Mutations at the interface of a minibinder and a bacterial cupin

The starting design was an 86-residue helical minibinder, lying mainly against loops of its target, a bacterial cupin.

Target sequence: MIDCVRRNRGMIRNINDVPMETIEMEGVKNASMAVMIGRSDGAPNFALRSITVEPGGYTPKHSHDFEHEVYVVEGSGTILLGEKMHDIKAGDVIYVEADLEHQFKAQGGELRFLCMVPAHRSCGEPTPGSEGGVS

Starting binder: VSIEEKYAARLGVSEEKARRLIDRLRELGVSDEEIERIFELIAEFYKEGRYNTKEMARLLRQILKHLSRERFEEVFNEVLDFMRAV

Here is the predicted structure of the unmutated complex.
């Protein structure tokens, strides 16, 4: 009997069945996130997240050293990409390059999008002889 | 005032979210003193509005240099999962 751990080899979730958690931080308004697929599911390369921004809401205006790949599921709004604002709507796909400043805002109604980000590894290499030297 | 109360207020997150991270870190062998230092680090990155995961890993390693590389990786990923915004 393999009692201690059961790993999912595949799974199916509906976006509406994953609990959303409010994003509470400076520079965020009326936005929430759910991790749809991630490290806890055994996904090694990407995390897939669902973000919902309510009317008048927005995500943080920030940058980071990893990229986003985004699909707008529902609604409309804007995205800041660097210094330029763009209108976005359901069906749009968006690439946000690493270190590019960005911010999503809902316009009119609720904005819902999926956001994929790379999985992070602190140590890098699986096995050379210098296990502590790489991050 | 509990660690989760202090840092939930500081970071603008729920106490439940903060407690979940604290509980995970304790399971991984992180002391409460180290947990507070980790939350201070998180707060600094939030203020900057600029995430650099390489710099975060370096600073986190300085706090947790007693952990094995395997345990450190688990902590790093837990912290990143906590911090992820869009």
């Amino acid at each position: 009997m393999i009692d201690c751990v059961r790993r999912n080899r595949g799974m199916i979730r509906n976006i509406n069945d994953v609990p959303m958690e409010t994003i509470e931080m400076e520079g965020v308004k009326n936005a929430s996130m759910a991790v749809m697929i991630g490290r806890s599911d055994g996904a090694p390369n990407f995390a897939l997240r669902s973000i919902t921004v309510e009317p008048g809401g927005y995500t943080p205006k920030h940058s980071h050293d990893f990229e986003h790949e985004v699909y707008v599921v529902e609604g409309s709004g804007t995205i800041l990409l660097g210094e330029k604002m763009h209108d976005i709507k359901a069906g749009d796909v968006i690439y946000v390059e690493a270190d590019l400043e960005h911010q999503f805002k809902a316009q009119g109604g609720e904005l819902r999008f999926l956001c994929m980000v790379p999985a992070h590894r602190s140590c890098g290499e699986p096995t050379p002889g210098s296990e502590g030297g790489v991050s | 005032v509990s660690i989760e109360e202090k840092y939930a207020a500081r970071l603008g997150v729920s106490e439940e979210k903060a407690r979940r991270l604290i509980d995970r870190l304790r399971e991984l062998g992180v002391s409460d003193e180290e947990i507070e230092r980790i939350f201070e680090l998180i707060a600094e990155f939030y203020k900057e509005g600029r995430y650099n995961t390489k710099e975060m890993a370096r600073l986190l390693r300085q706090i947790l240099k007693h952990l094995s590389r395997e345990r450190f990786e688990e902590v790093f990923n837990e912290v990143l999962d906590f911090m992820r915004a869009v």

The binder's Ser14 and Arg20 met the target's Glu24 and Glu21, while its Gly49, Tyr51 and Thr53 ran along the target's Ser63 to Phe66. Its last helix faced target Arg39 and His120, and its tail reached target Arg49, Thr59 and His62.

All structures and outcomes were computed, and none was confirmed by experiment. Each candidate was made from the incumbent, the best design so far, and replaced it only if predicted to be better. Mutated residues always belong to the binder.

Candidate 1 had asparagine in place of Ser14, whose backbone hydrogen-bonded to target Glu24, and lysine in place of Glu78, which formed a salt bridge with target Arg39. The model made it a weaker binder than the incumbent. No reliable pose emerged. Lysine facing arginine may have been repelled, but neither mutation was tested alone.

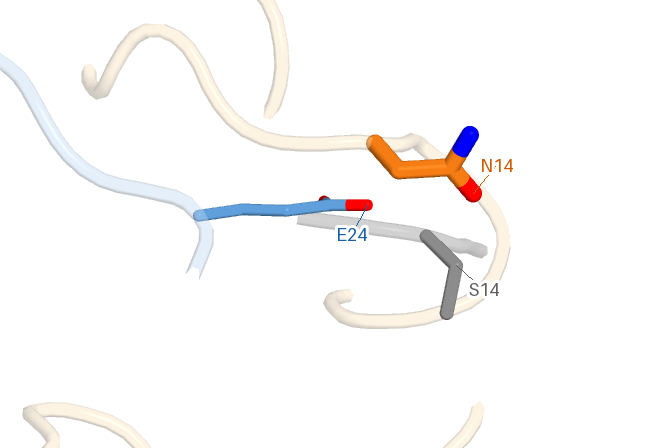
Asparagine in place of Ser14 near target Glu24, with the old side chain gray, the new one orange and target residues blue. Only one of the repeated predictions is pictured each time, with dashes for its possible hydrogen bonds; the text goes by what most predictions agree on, which may be fewer bonds.

Candidate 2 had lysine in place of Gly49, backbone-bonded to target Ser63, and glutamine in place of Arg84, which grazed target Met33. Predicted binding was tighter, and it became the incumbent. Lys49 kept the backbone bond, while Gln84 packed against target Ile23 and Met33 and hydrogen-bonded to the Glu24 backbone. A shorter, neutral side chain plausibly suited this partly hydrophobic spot.

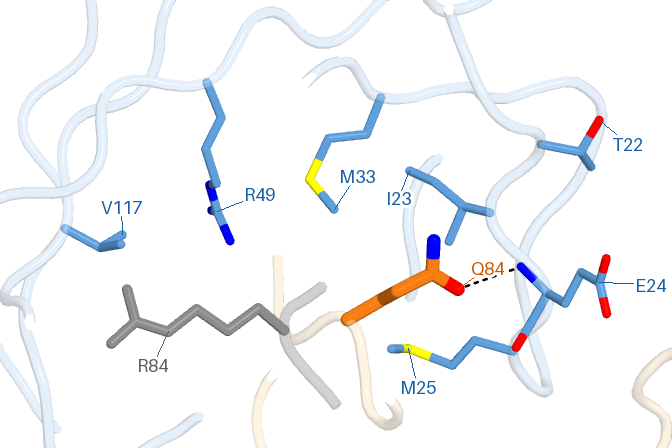
Glutamine in place of Arg84, with target Ile23, Glu24 and Met33.

Candidate 3 had lysine in place of Val13, which rested on target Glu24, and tryptophan in place of Lys49, backbone-bonded to target Ser63. The computed effect on binding was essentially nil. Lys13 added a hydrogen bond to the Glu24 backbone, and Trp49 kept its bond while packing on target His62. These extra contacts brought no evident net benefit.

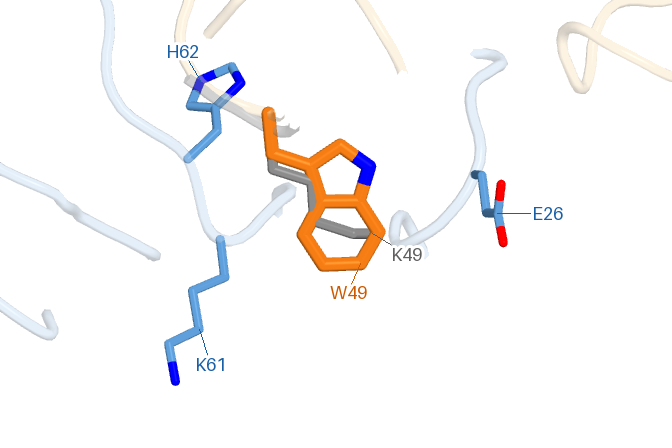
Tryptophan in place of Lys49, with target Glu26, Lys61 and His62.

Candidate 4 had glutamine in place of Arg24, which had no stable partner, and methionine in place of Leu80, which lay against target His120. So mutated, the binder was predicted to be little different from the incumbent. Neither new residue held a contact, suggesting that the leucine's packing was dispensable.

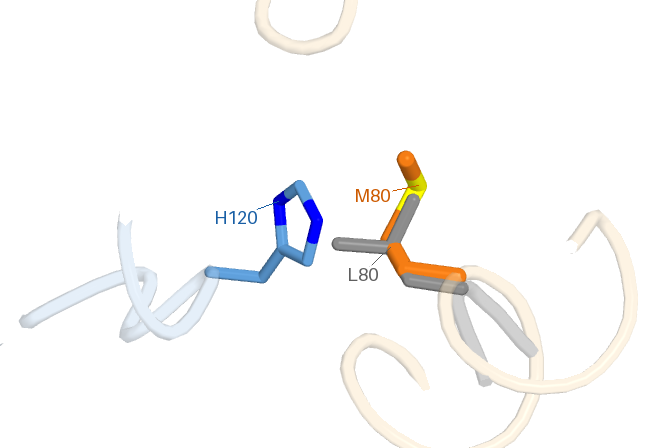
Methionine in place of Leu80, with target His120.

Candidate 5 had phenylalanine in place of Tyr51, which packed on target His64 and backbone-bonded to Ser63 and Asp65, and leucine in place of Met83, which brushed target Met25. Modelled binding was on par with the incumbent. Both positions kept their contacts, although the binder's Lys54 lost a bond to target Asp65. The tyrosine hydroxyl appeared unnecessary.

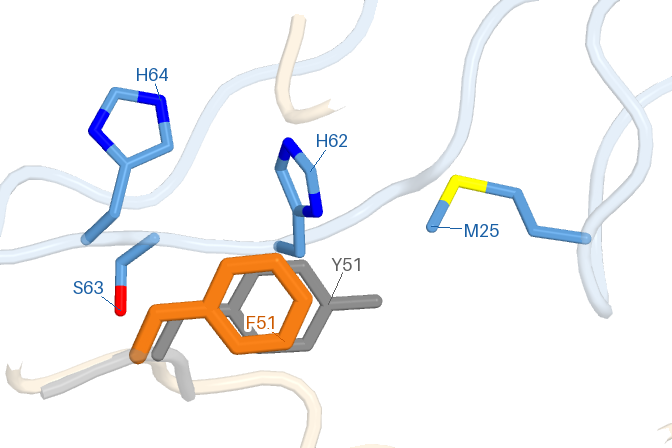
Phenylalanine in place of Tyr51, with target His62, Ser63 and His64.

Candidate 6 had glutamate in place of Lys49, backbone-bonded to target Ser63, and methionine in place of Arg50, which only skimmed that serine. The predicted effect was neutral. Both contacts persisted, while elsewhere the binder gained contacts with target Arg121 and Glu125 and lost one with His120. Position 49 probably tolerated charge reversal because it bound through its main chain.

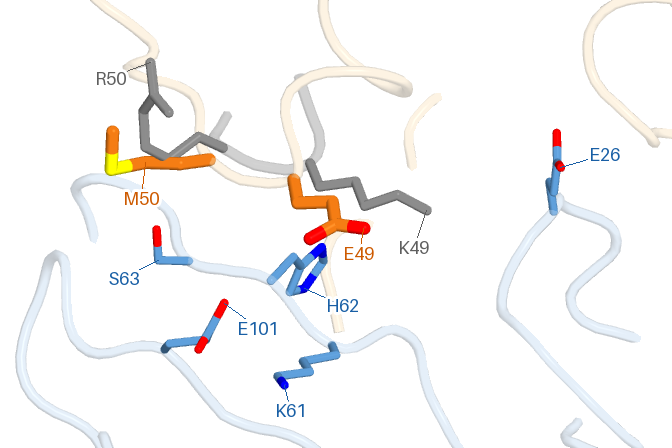
Glutamate in place of Lys49 and methionine in place of Arg50, with target Lys61, His62 and Ser63.

Candidate 7 had lysine in place of Tyr46, then in marginal contact with target Glu24 and Glu26, and arginine in place of Leu80, which packed on target His120. With these mutations, the binder was expected to be weaker than the incumbent. It could not be placed with confidence. Charging two largely nonpolar positions may have disturbed the interface or the binder's own fold.

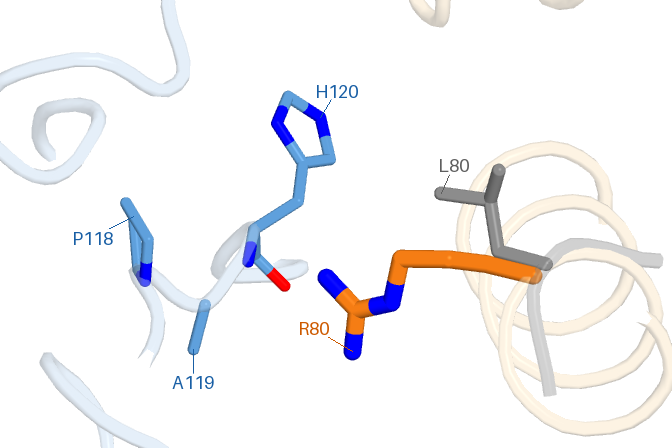
Arginine in place of Leu80, with target Pro118, Ala119 and His120.

Candidate 8 had glutamine in place of Lys54, which backbone-bonded to target Asp65 and packed on Gly133, and arginine in place of Glu70, which had no steady contact. Predicted binding matched the incumbent's. Gln54 scarcely reached Asp65 and Arg70 found no partner, so the lysine's contacts seemed to matter little.

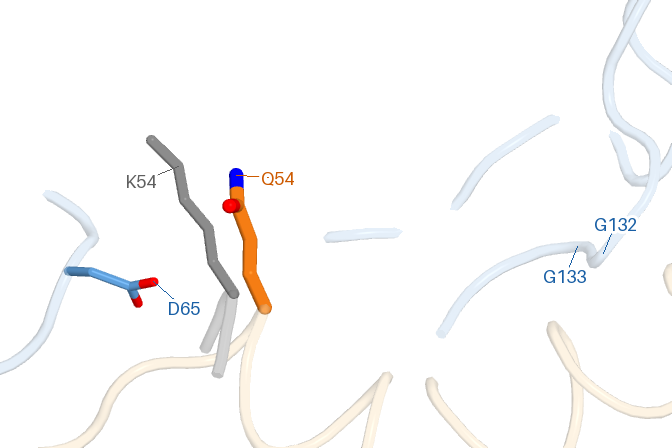
Glutamine in place of Lys54, with target Asp65, Gly132 and Gly133.

Candidate 9 had lysine in place of Val13, which rested on target Glu24, and isoleucine in place of Glu74, which lacked a stable partner. The computed effect was favorable, and it became the incumbent. The pose shifted: Lys13 bonded to the Glu24 backbone, and the binder's Lys17 engaged target Thr22 and Glu24. Lysine suits this acidic loop, but candidate 3 had carried it without benefit, so Ile74 may have contributed despite making no steady contact.

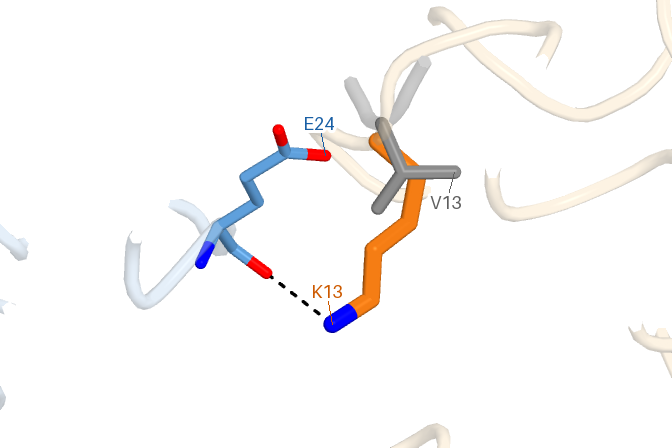
Lysine in place of Val13, with target Glu24.

Candidate 10 had lysine in place of Ser14, which hydrogen-bonded to target Glu24 through backbone and side chain, and tyrosine in place of Asn77, which packed on target Arg39. The model made it a far weaker binder than the incumbent. Lys14 kept the backbone bond and formed a salt bridge with Glu24, while Tyr77 stayed on Arg39. Losing the serine's short hydrogen bond may have mattered, though the contacts did not explain so large a drop.

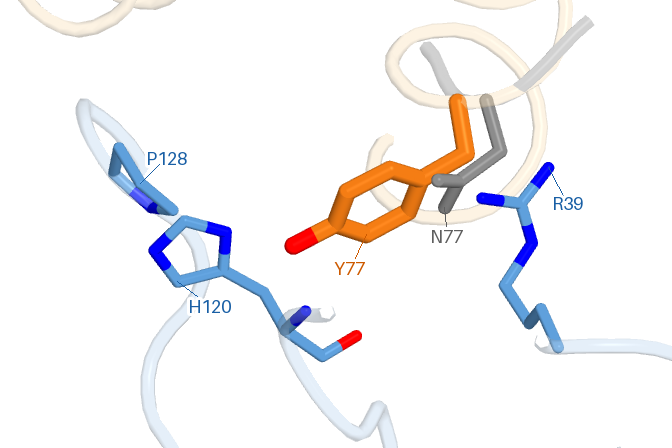
Tyrosine in place of Asn77, with target Arg39, His120 and Pro128.

Candidate 11 had arginine in place of Lys13, bonded to the backbone of target Glu24, and lysine in place of Arg20, salt-bridged to target Glu21. Predicted binding was looser. Arg13 traded the backbone bond for a salt bridge, Lys20 lost its partner, and the binder's Lys17 released target Thr22. Reach and hydrogen-bond geometry apparently mattered beyond charge alone.

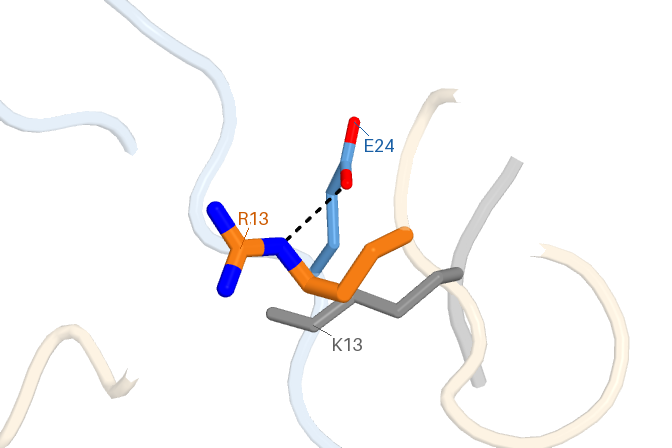
Arginine in place of Lys13, with target Glu24.

Candidate 12 had tyrosine in place of Lys13, bonded to the backbone of target Glu24, and glutamine in place of Phe76, which lay against target His120, Arg121 and Ser122. The modelled effect on binding was unfavorable. Tyr13 merely packed on Glu24, Gln76 held no contact, and the binder's Lys17 and Gln84 lost contacts with target residues 22 to 24. Either mutation could have been responsible.

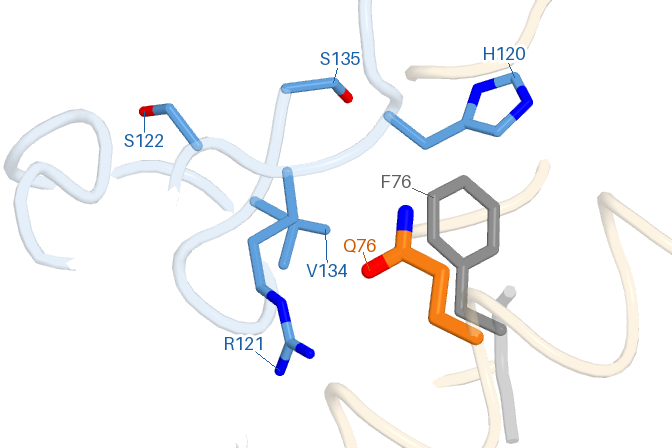
Glutamine in place of Phe76, with target His120, Arg121 and Ser122.

Candidate 13 had phenylalanine in place of Arg69, which had no steady partner, and threonine in place of Val86, which packed on target Thr59 and Pro60 and backbone-bonded to His68 and His102. So mutated, the binder was predicted to be much weaker. Phe69 found no partner, Thr86 only grazed target Arg49 and Phe66, and the pose shifted, parting the binder's Lys13 and Ser14 from target Glu24. The more polar threonine may have unseated a terminal anchor.

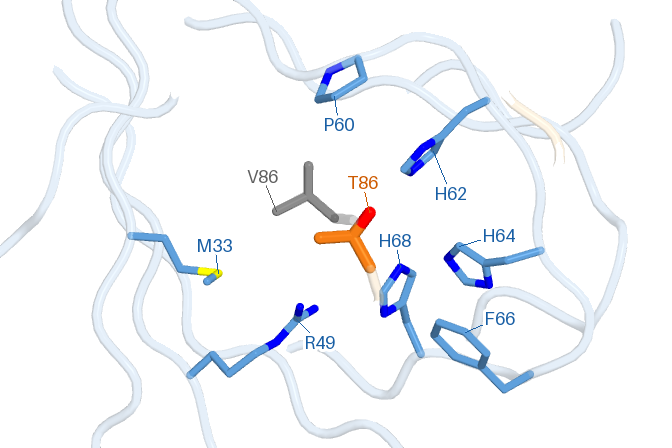
Threonine in place of Val86, with target Arg49, Pro60, Phe66 and His68.

Candidate 14 had tyrosine in place of Arg20, salt-bridged to target Glu21, and tryptophan in place of Lys54, backbone-bonded to target Asp65. Computed binding was far looser. Tyr20 had no lasting contact and Trp54 hardly met Asp65. Since candidate 8 had tolerated losing the Asp65 bond, the missing salt bridge or the tryptophan's bulk was the likelier cause.

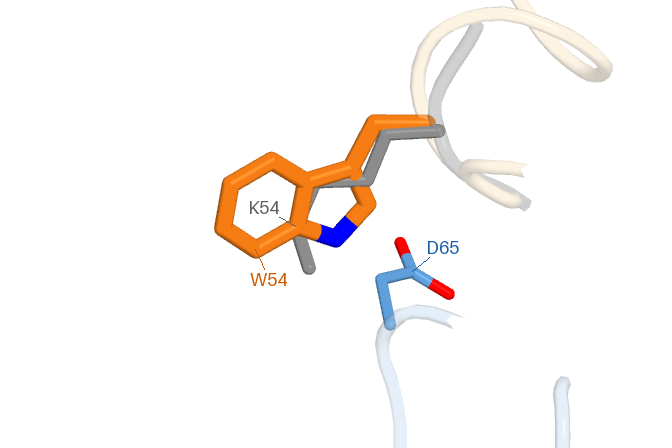
Tryptophan in place of Lys54, with target Asp65.

Candidate 15 had valine in place of Gly12, which brushed target Glu24 and Met25, and tyrosine in place of Asn77, which packed on target Arg39. The predicted effect was favorable, and it became the incumbent. Val12 backbone-bonded to target Met25 and packed on Met25 and Glu26. Tyr77 spanned target Arg39, His120 and Arg121, hydrogen-bonding to the backbone of the latter pair. Both plausibly helped, and the failure of candidate 10 now pointed toward Lys14 or that particular combination.

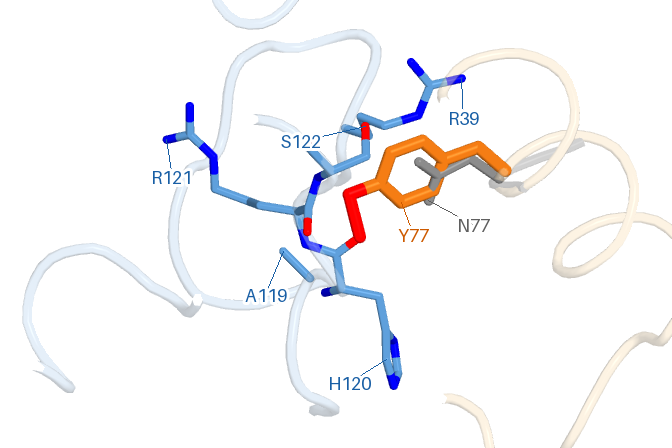
Tyrosine in place of Asn77, with target Arg39, His120, Arg121 and Ser122.

Candidate 16 had tryptophan in place of Phe76, by then without a steady contact, and leucine in place of Ala85, backbone-bonded to target Arg49. The model made it a stronger binder, and it became the incumbent. Trp76 found no partner, whereas Leu85 kept the bond and packed on target Phe66. The binder's Val86 and Lys17 also gained contacts with target His64 and Glu21, respectively. Added hydrophobic packing at the tail was a plausible reason.

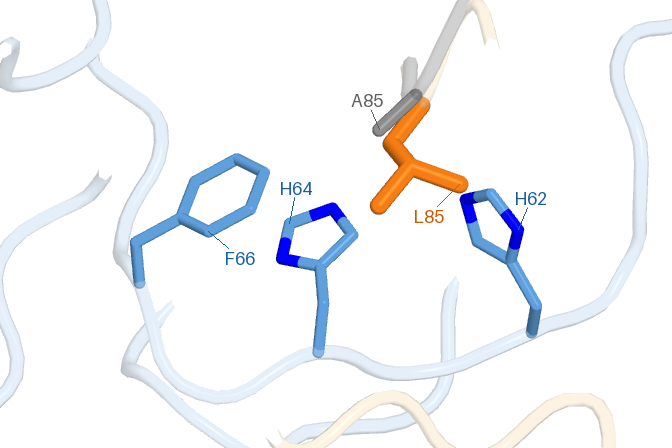
Leucine in place of Ala85, with target His62, His64 and Phe66.

Candidate 17 had glutamine in place of Tyr77, which engaged target Arg39 and His120 to Ser122, and tyrosine in place of Leu85, which met target Arg49 and Phe66. Predicted binding was far looser. Tyr85 preserved the leucine's contacts, but Gln77 retained only Arg39, and the binder's Val86 moved from target Met33 to Ile23. Losing the ring and hydroxyl at position 77 was the likelier cause, although crowding by Tyr85 remained possible.

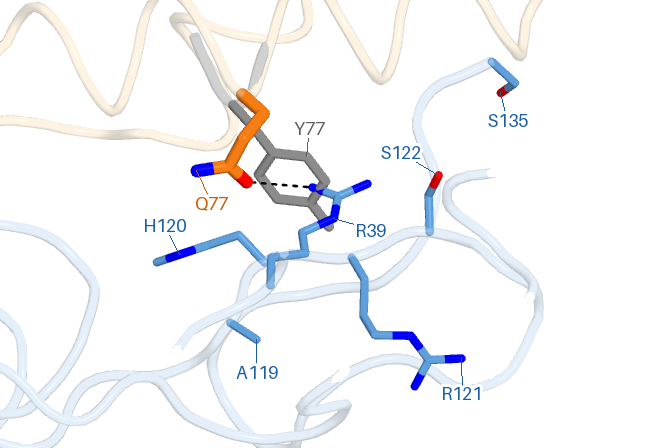
Glutamine in place of Tyr77, with target Arg39, His120, Arg121 and Ser122.

Candidate 16 was the best design overall, with a confidently modelled interface and far better predicted binding than the start. It carried forward Val12, Lys13, Lys49, Ile74, Trp76, Tyr77, Gln84 and Leu85.

Final binder: VSIEEKYAARLVKSEEKARRLIDRLRELGVSDEEIERIFELIAEFYKEKRYNTKEMARLLRQILKHLSRERFEIVWYEVLDFMQLV

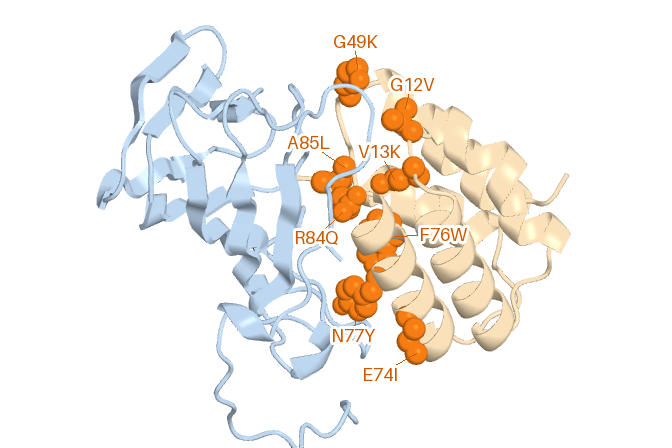
The final complex, with the target pale blue, the binder pale orange and side chains that differ from the start as orange spheres.

Because mutations came in pairs, individual preferences remained inferences. Against the target's acidic loop from Glu21 to Glu26, the predictions favored valine at binder position 12, lysine at 13, a small hydrogen-bonding serine at 14, and Lys17 and Arg20 for salt bridges. Along target Ser63 to Phe66, they favored backbone pairing from binder positions 49, 51 and 53, with an aromatic ring at 51 and considerable freedom at 49. Target Arg39 and His120 to Ser122 were best served by tyrosine at binder position 77. In the binder's tail, the predictions favored neutral glutamine at 84, leucine at 85 against target Phe66, and a terminal valine with its side chain against target Met33, Ile51, Thr59 and Pro60 and its backbone among the histidines. They disfavored candidates that replaced the binder's Ser14 or Arg20, made position 86 polar, put glutamine at 76 or 77, or placed positive charges at both 46 and 80.